# Mutations in a minibinder against 3-demethoxyubiquinol 3-hydroxylase

The target is 3-demethoxyubiquinol 3-hydroxylase from Sphingomonadales.

Target sequence: MSELSSQTPLETKISKKERDSMIRVDHAGEYGAIRIYAGQLAIMGDRTGRLSKMITRMAAQEDRHFAGFEKLIQERNVRPTLFQPVWKIAGFALGAATALIGPKTAMACTAAVESEIDEHYKSQMEKLGSDDNQLKNMIADYREDELEHRRHAIEEGAEHIPAYPVFYSLVRLGCRAAIELSKRF

Starting binder sequence: DDRRARLMIRLIAIILAFISDVFSIIEKMADGDIEDDEEAQELIEEMAEEYEELIKEIIEEAREQ

Backbone model:
């Protein structure tokens, strides 16, 4: 019986540098999500509305995620992204712009962003394997919240906007580009 | 609402201009024209502050009823 270890080379272990890059990227991504929700709420304004209360709750969950990655940044002495101010502006502007179009467009933005984050976290969990259970467990925990955010956005009519597939793809492309920048800077 | 559409268009234009400025900074970093991470951070922060003021004006206008 051949050893399964021969199919799992020792060089597949993820380096500290790569794990630090994951923390940097996820820290930036959670901040960007906070900013998107802040932009949406700045336009909607009505805190008594059901949708505004839902977005406020989702933003609070992103605050929890951001705090978790901030703690890891400090514990592991990881450099945060140089482009944090960029995500501050771009996230807020995107959230506000989509909310100006309408609440379903804001939810379509949320659905696209959460879908990209879900796939990003899934890929990171696969790469981590058993090499960093602290980080993997955090990502898995936060990913469950992101999946719930996507489901709520779809329930709020995200898929009903005109040209949804094009809009969805464009937002996901932008989010993916932001992730790639955060990996490098 | 013509007002909301105008404000949305302005936000989209700001996003595009901001992305263009970000790429310019990335190009300068890649070319070595910006060699110091502290210098890059300062330029990015200054840029962000200018755009933040533009966005604040749009948000204030959007919230006027």

None of these binders has been made or assayed, and all structures and binding effects are computed predictions.

## Ile44Leu

Ile44, in the binder's second helix, rests against target Phe83 and Pro85. Compared with the starting design, the Ile44Leu mutant shows a large gain in predicted affinity and becomes the parent. Leucine meets the same two residues, so the contacts alone do not explain the gain. Branching farther from the backbone may fit this nonpolar surface better, and leucine also favors helices.

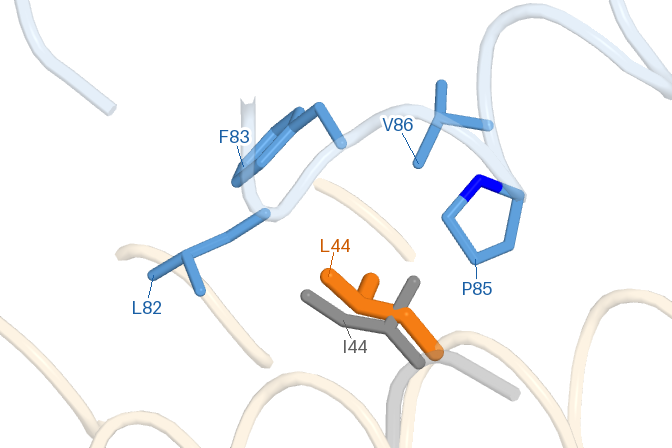
Ile44Leu with target Leu82, Phe83, Pro85 and Val86, showing the old side chain in gray, the new in orange and target residues in blue. Each close-up shows one of several predicted models, with close polar atoms joined by dashes; the text follows the consensus of the predictions, so the two can differ.

## Met8Ala

Met8, in the binder's first helix, contacts target Ile101. Met8Ala is expected to improve binding, and this mutant is the new parent. Alanine lies against target Leu100 instead. A short side chain may let the helices sit close without having to immobilize a flexible methionine.

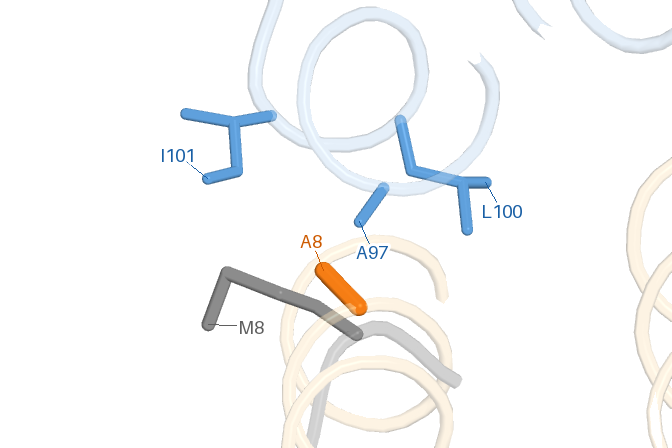
Met8Ala with target Ala97, Leu100 and Ile101.

## Arg63Gln

Arg63, near the end of the second helix, hydrogen-bonds to the backbone of target Ala42. The predicted consequence of Arg63Gln is preserved binding, and the parent is retained. Glutamine also bonds to that backbone, while binder Leu11 picks up target Ala93. The positive charge therefore seems dispensable.

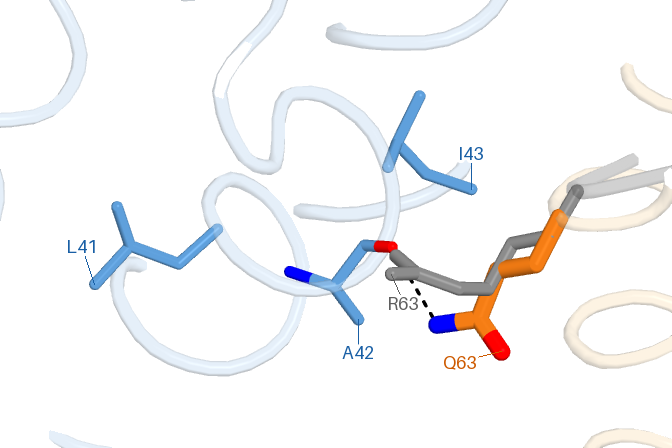
Arg63Gln with target Leu41, Ala42 and Ile43.

## Leu11Phe

Leu11, in the first helix, covers target Ala96 and Ala97. With Leu11Phe, modelled binding falls far below that of the parent, which is kept. The ring touches both alanines and adds target Ala93 and Leu100. Despite this wider reach, it is probably too bulky for a surface of small side chains and may hold the helices apart.

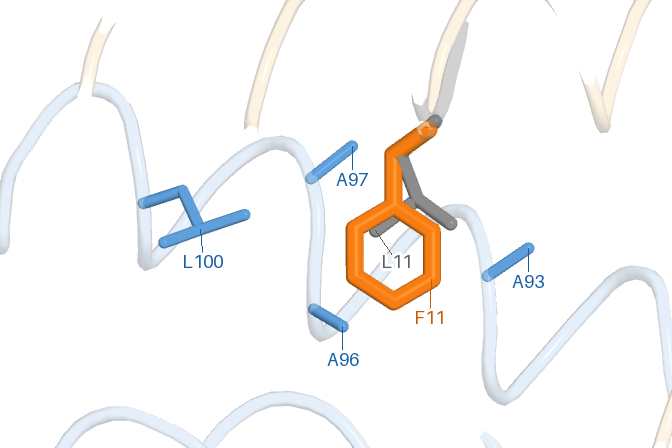
Leu11Phe with target Ala93, Ala96, Ala97 and Leu100.

## Glu45Ser

Glu45, in the second helix, leans on target Pro85. Glu45Ser is predicted to make the binder neither tighter nor looser, so it is not adopted. Serine only grazes the proline, suggesting that this contact contributes little.

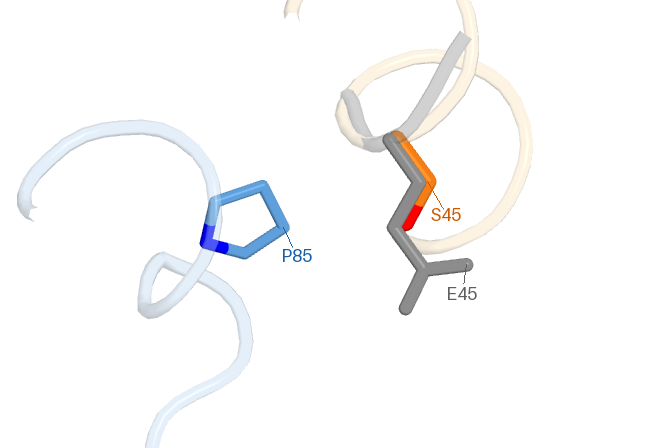
Glu45Ser with target Pro85.

## Ile59Val

Ile59, in the second helix, contacts target Ile43 and Phe92. Relative to the parent, the Ile59Val mutant shows essentially no change in predicted affinity and is set aside. Valine reaches both partners, so the extra carbon of isoleucine appears unnecessary.

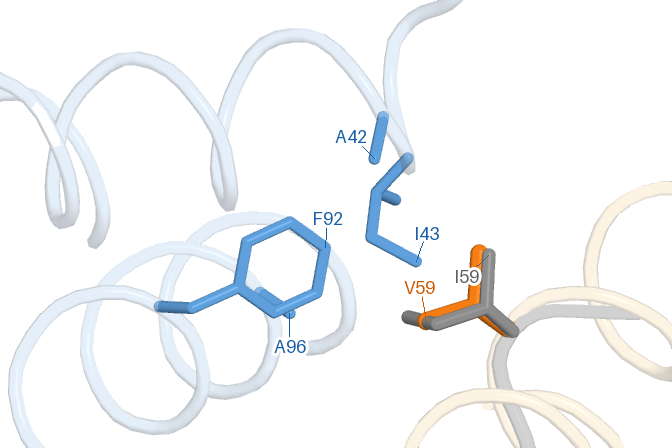
Ile59Val with target Ala42, Ile43, Phe92 and Ala96.

## Leu44Tyr

In the parent, Leu44 of the second helix sits against target Phe83, Pro85 and Val86. Leu44Tyr is expected to weaken binding greatly, and leucine stays. Tyrosine has the same neighbors, but its rigid ring and polar hydroxyl may suit this nonpolar site poorly. Since isoleucine also fares much worse than leucine, precise shape seems to matter here.

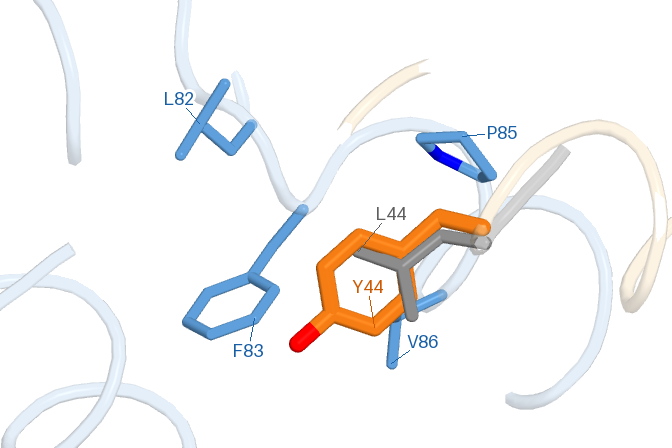
Leu44Tyr with target Leu82, Phe83, Pro85 and Val86.

## Ala8Val

Ala8, in the first helix, touches target Leu100. The computed result of Ala8Val is preserved binding, leaving the parent in place. Valine contacts both Leu100 and Ile101 of the target, while binder Leu7 loses Leu100. The position apparently accepts either compact side chain more readily than the long methionine.

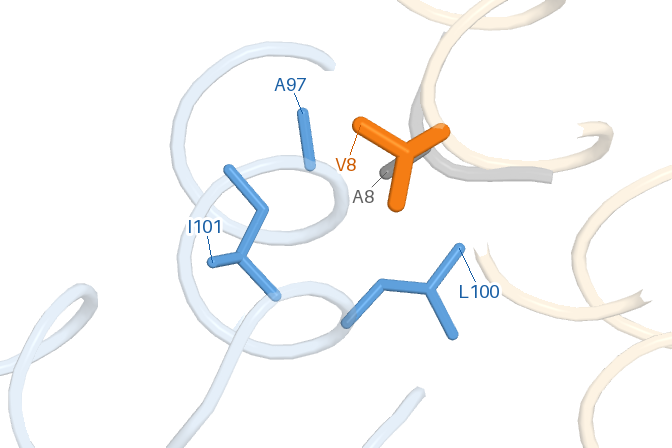
Ala8Val with target Ala97, Leu100 and Ile101.

## Glu45Gln, Ile55Val and Ile59Val

Along the second helix, Glu45 touches target Pro85, Ile55 touches Phe92, and Ile59 touches Ile43 and Phe92. With Glu45Gln, Ile55Val and Ile59Val together, predicted binding is level with the parent, and none is carried forward. Gln45 keeps Pro85, Val55 adds Ala93 to Phe92, and Val59 retains only Ile43.

Elsewhere, binder Phe18 and Val22 gain target Ala90 and Phe83, respectively, while binder Leu7, Leu44 and Ala48 lose target Leu100, Pro85 and Ile89. These shifts may offset one another.

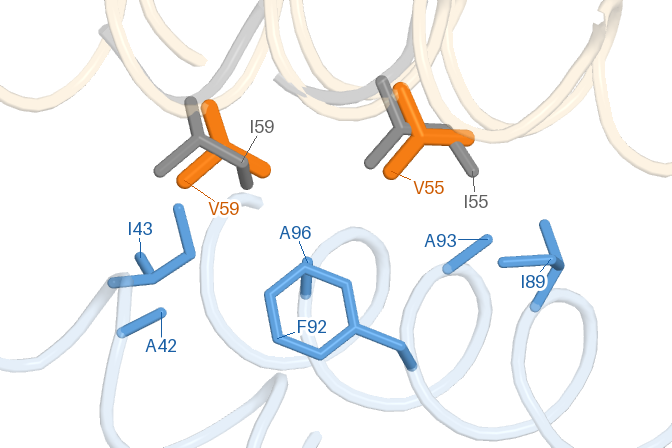
Ile59Val and Ile55Val with target Ala42, Ile43, Ile89, Phe92, Ala93 and Ala96.

## Ile15Arg

Ile15, midway along the first helix, lies over target Ala93. Ile15Arg is predicted to give a looser binder than the parent and is dropped. Arginine hydrogen-bonds to the backbone of target Ala90 and contacts Leu94, while binder Leu7 loses target Leu100. The new bond probably cannot repay the cost of placing a charge against this hydrophobic face.

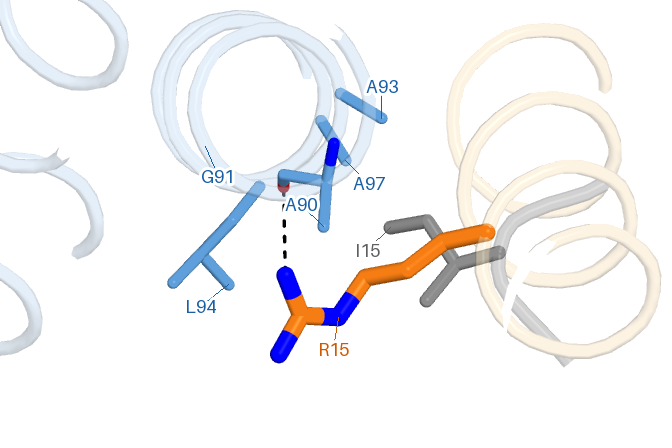
Ile15Arg with target Ala90, Gly91, Ala93, Leu94 and Ala97.

## Glu45Lys

The parent's Glu45 borders target Pro85. The Glu45Lys mutant shows about the same computed affinity as the parent, which is retained. Lysine keeps the proline contact, and tolerance of the reversed charge suggests that electrostatics matter little here.

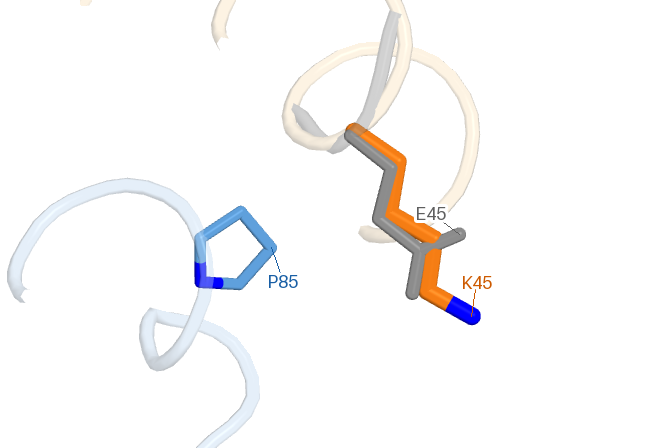
Glu45Lys with target Pro85.

## Ile12Val

Ile12, in the first helix, only brushes target Ala97. Ile12Val is expected to leave binding as it is, and is not adopted. Valine makes no lasting contact with the target, and binder Glu52 loses its contact with target Ile89. Both interactions appear marginal in this parent.

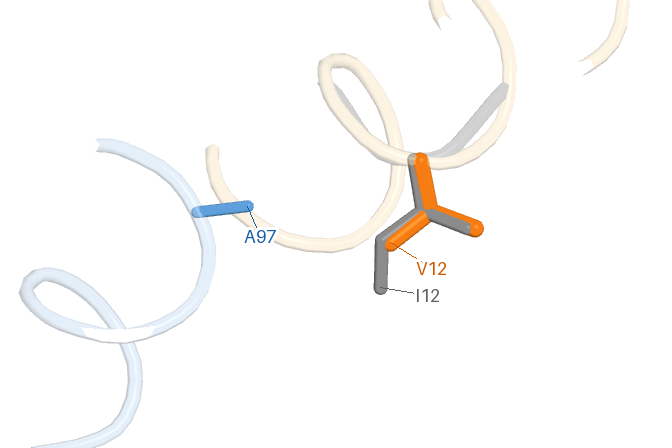
Ile12Val with target Ala97.

## Met29Val

Met29, late in the first helix, reaches the target's terminal Phe185. The predicted effect of Met29Val is weakened binding, so methionine is kept. Valine has no persistent target partner, although binder Ile15 gains target Leu94. The shorter side chain probably cannot span the gap at this end of the interface.

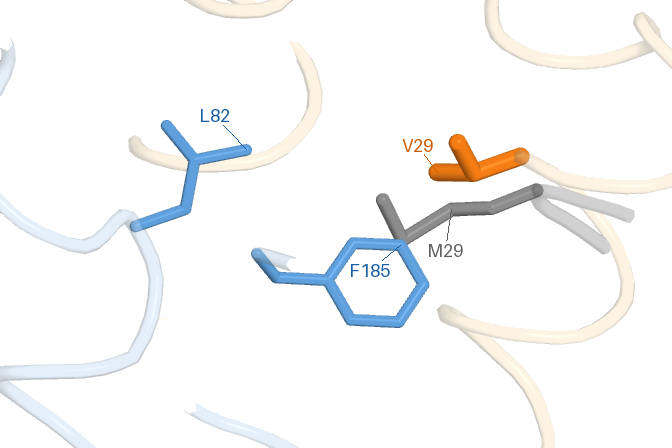
Met29Val with target Leu82 and Phe185.

## Glu45Asp

Glu45 again starts in contact with target Pro85. With Glu45Asp, modelled binding stays about level, and the parent is unchanged. Aspartate scarcely reaches the proline. Binder Ile15, Phe18 and Val22 gain target Leu94, Pro85 and Phe83, respectively, while binder Leu7 and Ala48 lose target Leu100 and Pro85. As with serine, shortening this side chain seems to cost little.

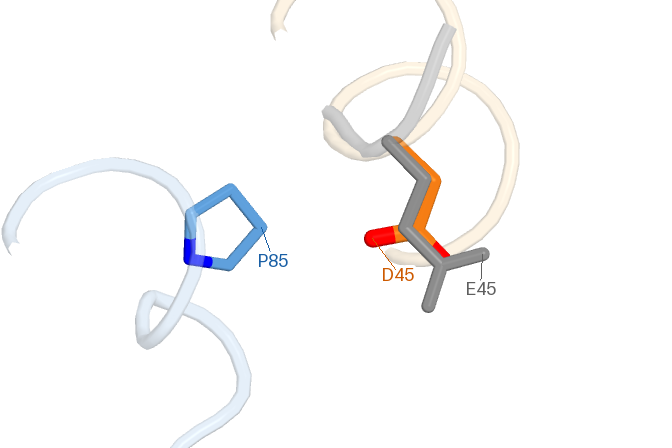
Glu45Asp with target Pro85.

## Val22Ala, Asp31Arg and Gln41Leu

In the first helix, Val22 contacts target Val86 and Asp31 has no consistent target partner. Gln41, in the second, skims target Leu82. Together, Val22Ala, Asp31Arg and Gln41Leu are predicted to make a tighter binder than the parent, and all three are kept. Ala22 now meets target Phe83, Leu41 lies on target Pro85, and Arg31 remains uninvolved at the interface.

Binder Ala8 and Ile12 gain target Ala97, and Leu11 gains Ala93. Binder Leu7, Met29 and Leu44 lose target Leu100, Phe185 and Phe83, respectively. Less bulk at position 22 and more nonpolar surface at 41 may let the binder settle more favorably, but no mutant separates the three contributions.

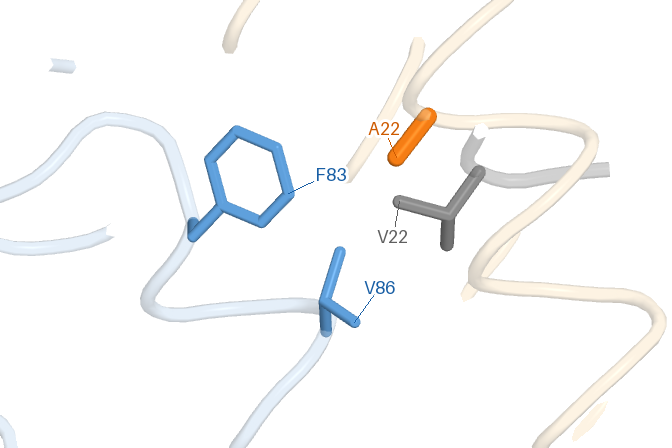
Val22Ala with target Phe83 and Val86.

## Final design

The best design carries Met8Ala, Val22Ala, Asp31Arg, Gln41Leu and Ile44Leu. It is predicted to bind far better than the starting design, and its interface is modelled with confidence.

Final binder sequence: DDRRARLAIRLIAIILAFISDAFSIIEKMARGDIEDDEEALELLEEMAEEYEELIKEIIEEAREQ

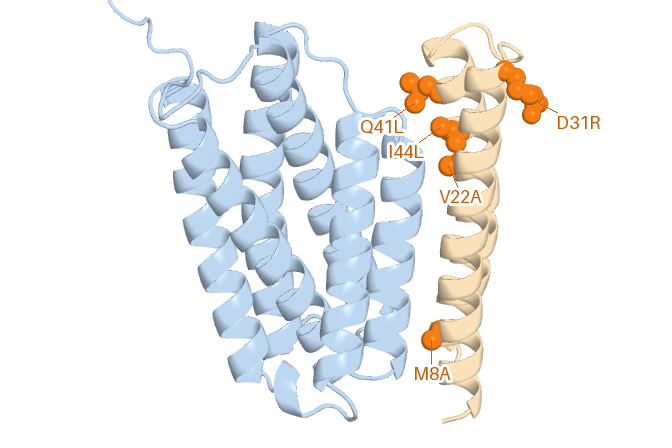
The whole final complex, with the target in pale blue, the binder in pale orange and side chains that differ from the start as orange spheres.

## What the predictions favor

The target offers a largely hydrophobic stretch from Leu82 to Ile101, and the predictions favor nonpolar side chains sized to fit it. Near target Leu82 to Val86, leucine is strongly preferred over isoleucine or tyrosine at binder position 44. Binder Ala22 and Leu41 also suit this region, though their support comes only from a combined mutant that includes Arg31. Along target Ala90 to Leu100, the binder does best with alanine or valine at 8, leucine at 11 and isoleucine at 15. Position 29 favors methionine over valine, probably for its reach to target Phe185 or, in the final model, Leu82.

Binder Phe18, Ile26 and Ala48 add hydrophobic contacts, and Glu52 forms a salt bridge with target Lys88, but these positions are untested. Positions 55 and 59, beside target Phe92, accept isoleucine or valine, the former position tested only in combination. Position 63 bonds to the target Ala42 backbone through either arginine or glutamine, and position 45 tolerates every polar residue tried.

The predictions argue against aromatic bulk at 11 and 44, arginine at 15, a long side chain at 8 and a short one at 29. Additional contacts alone do not ensure better predicted binding.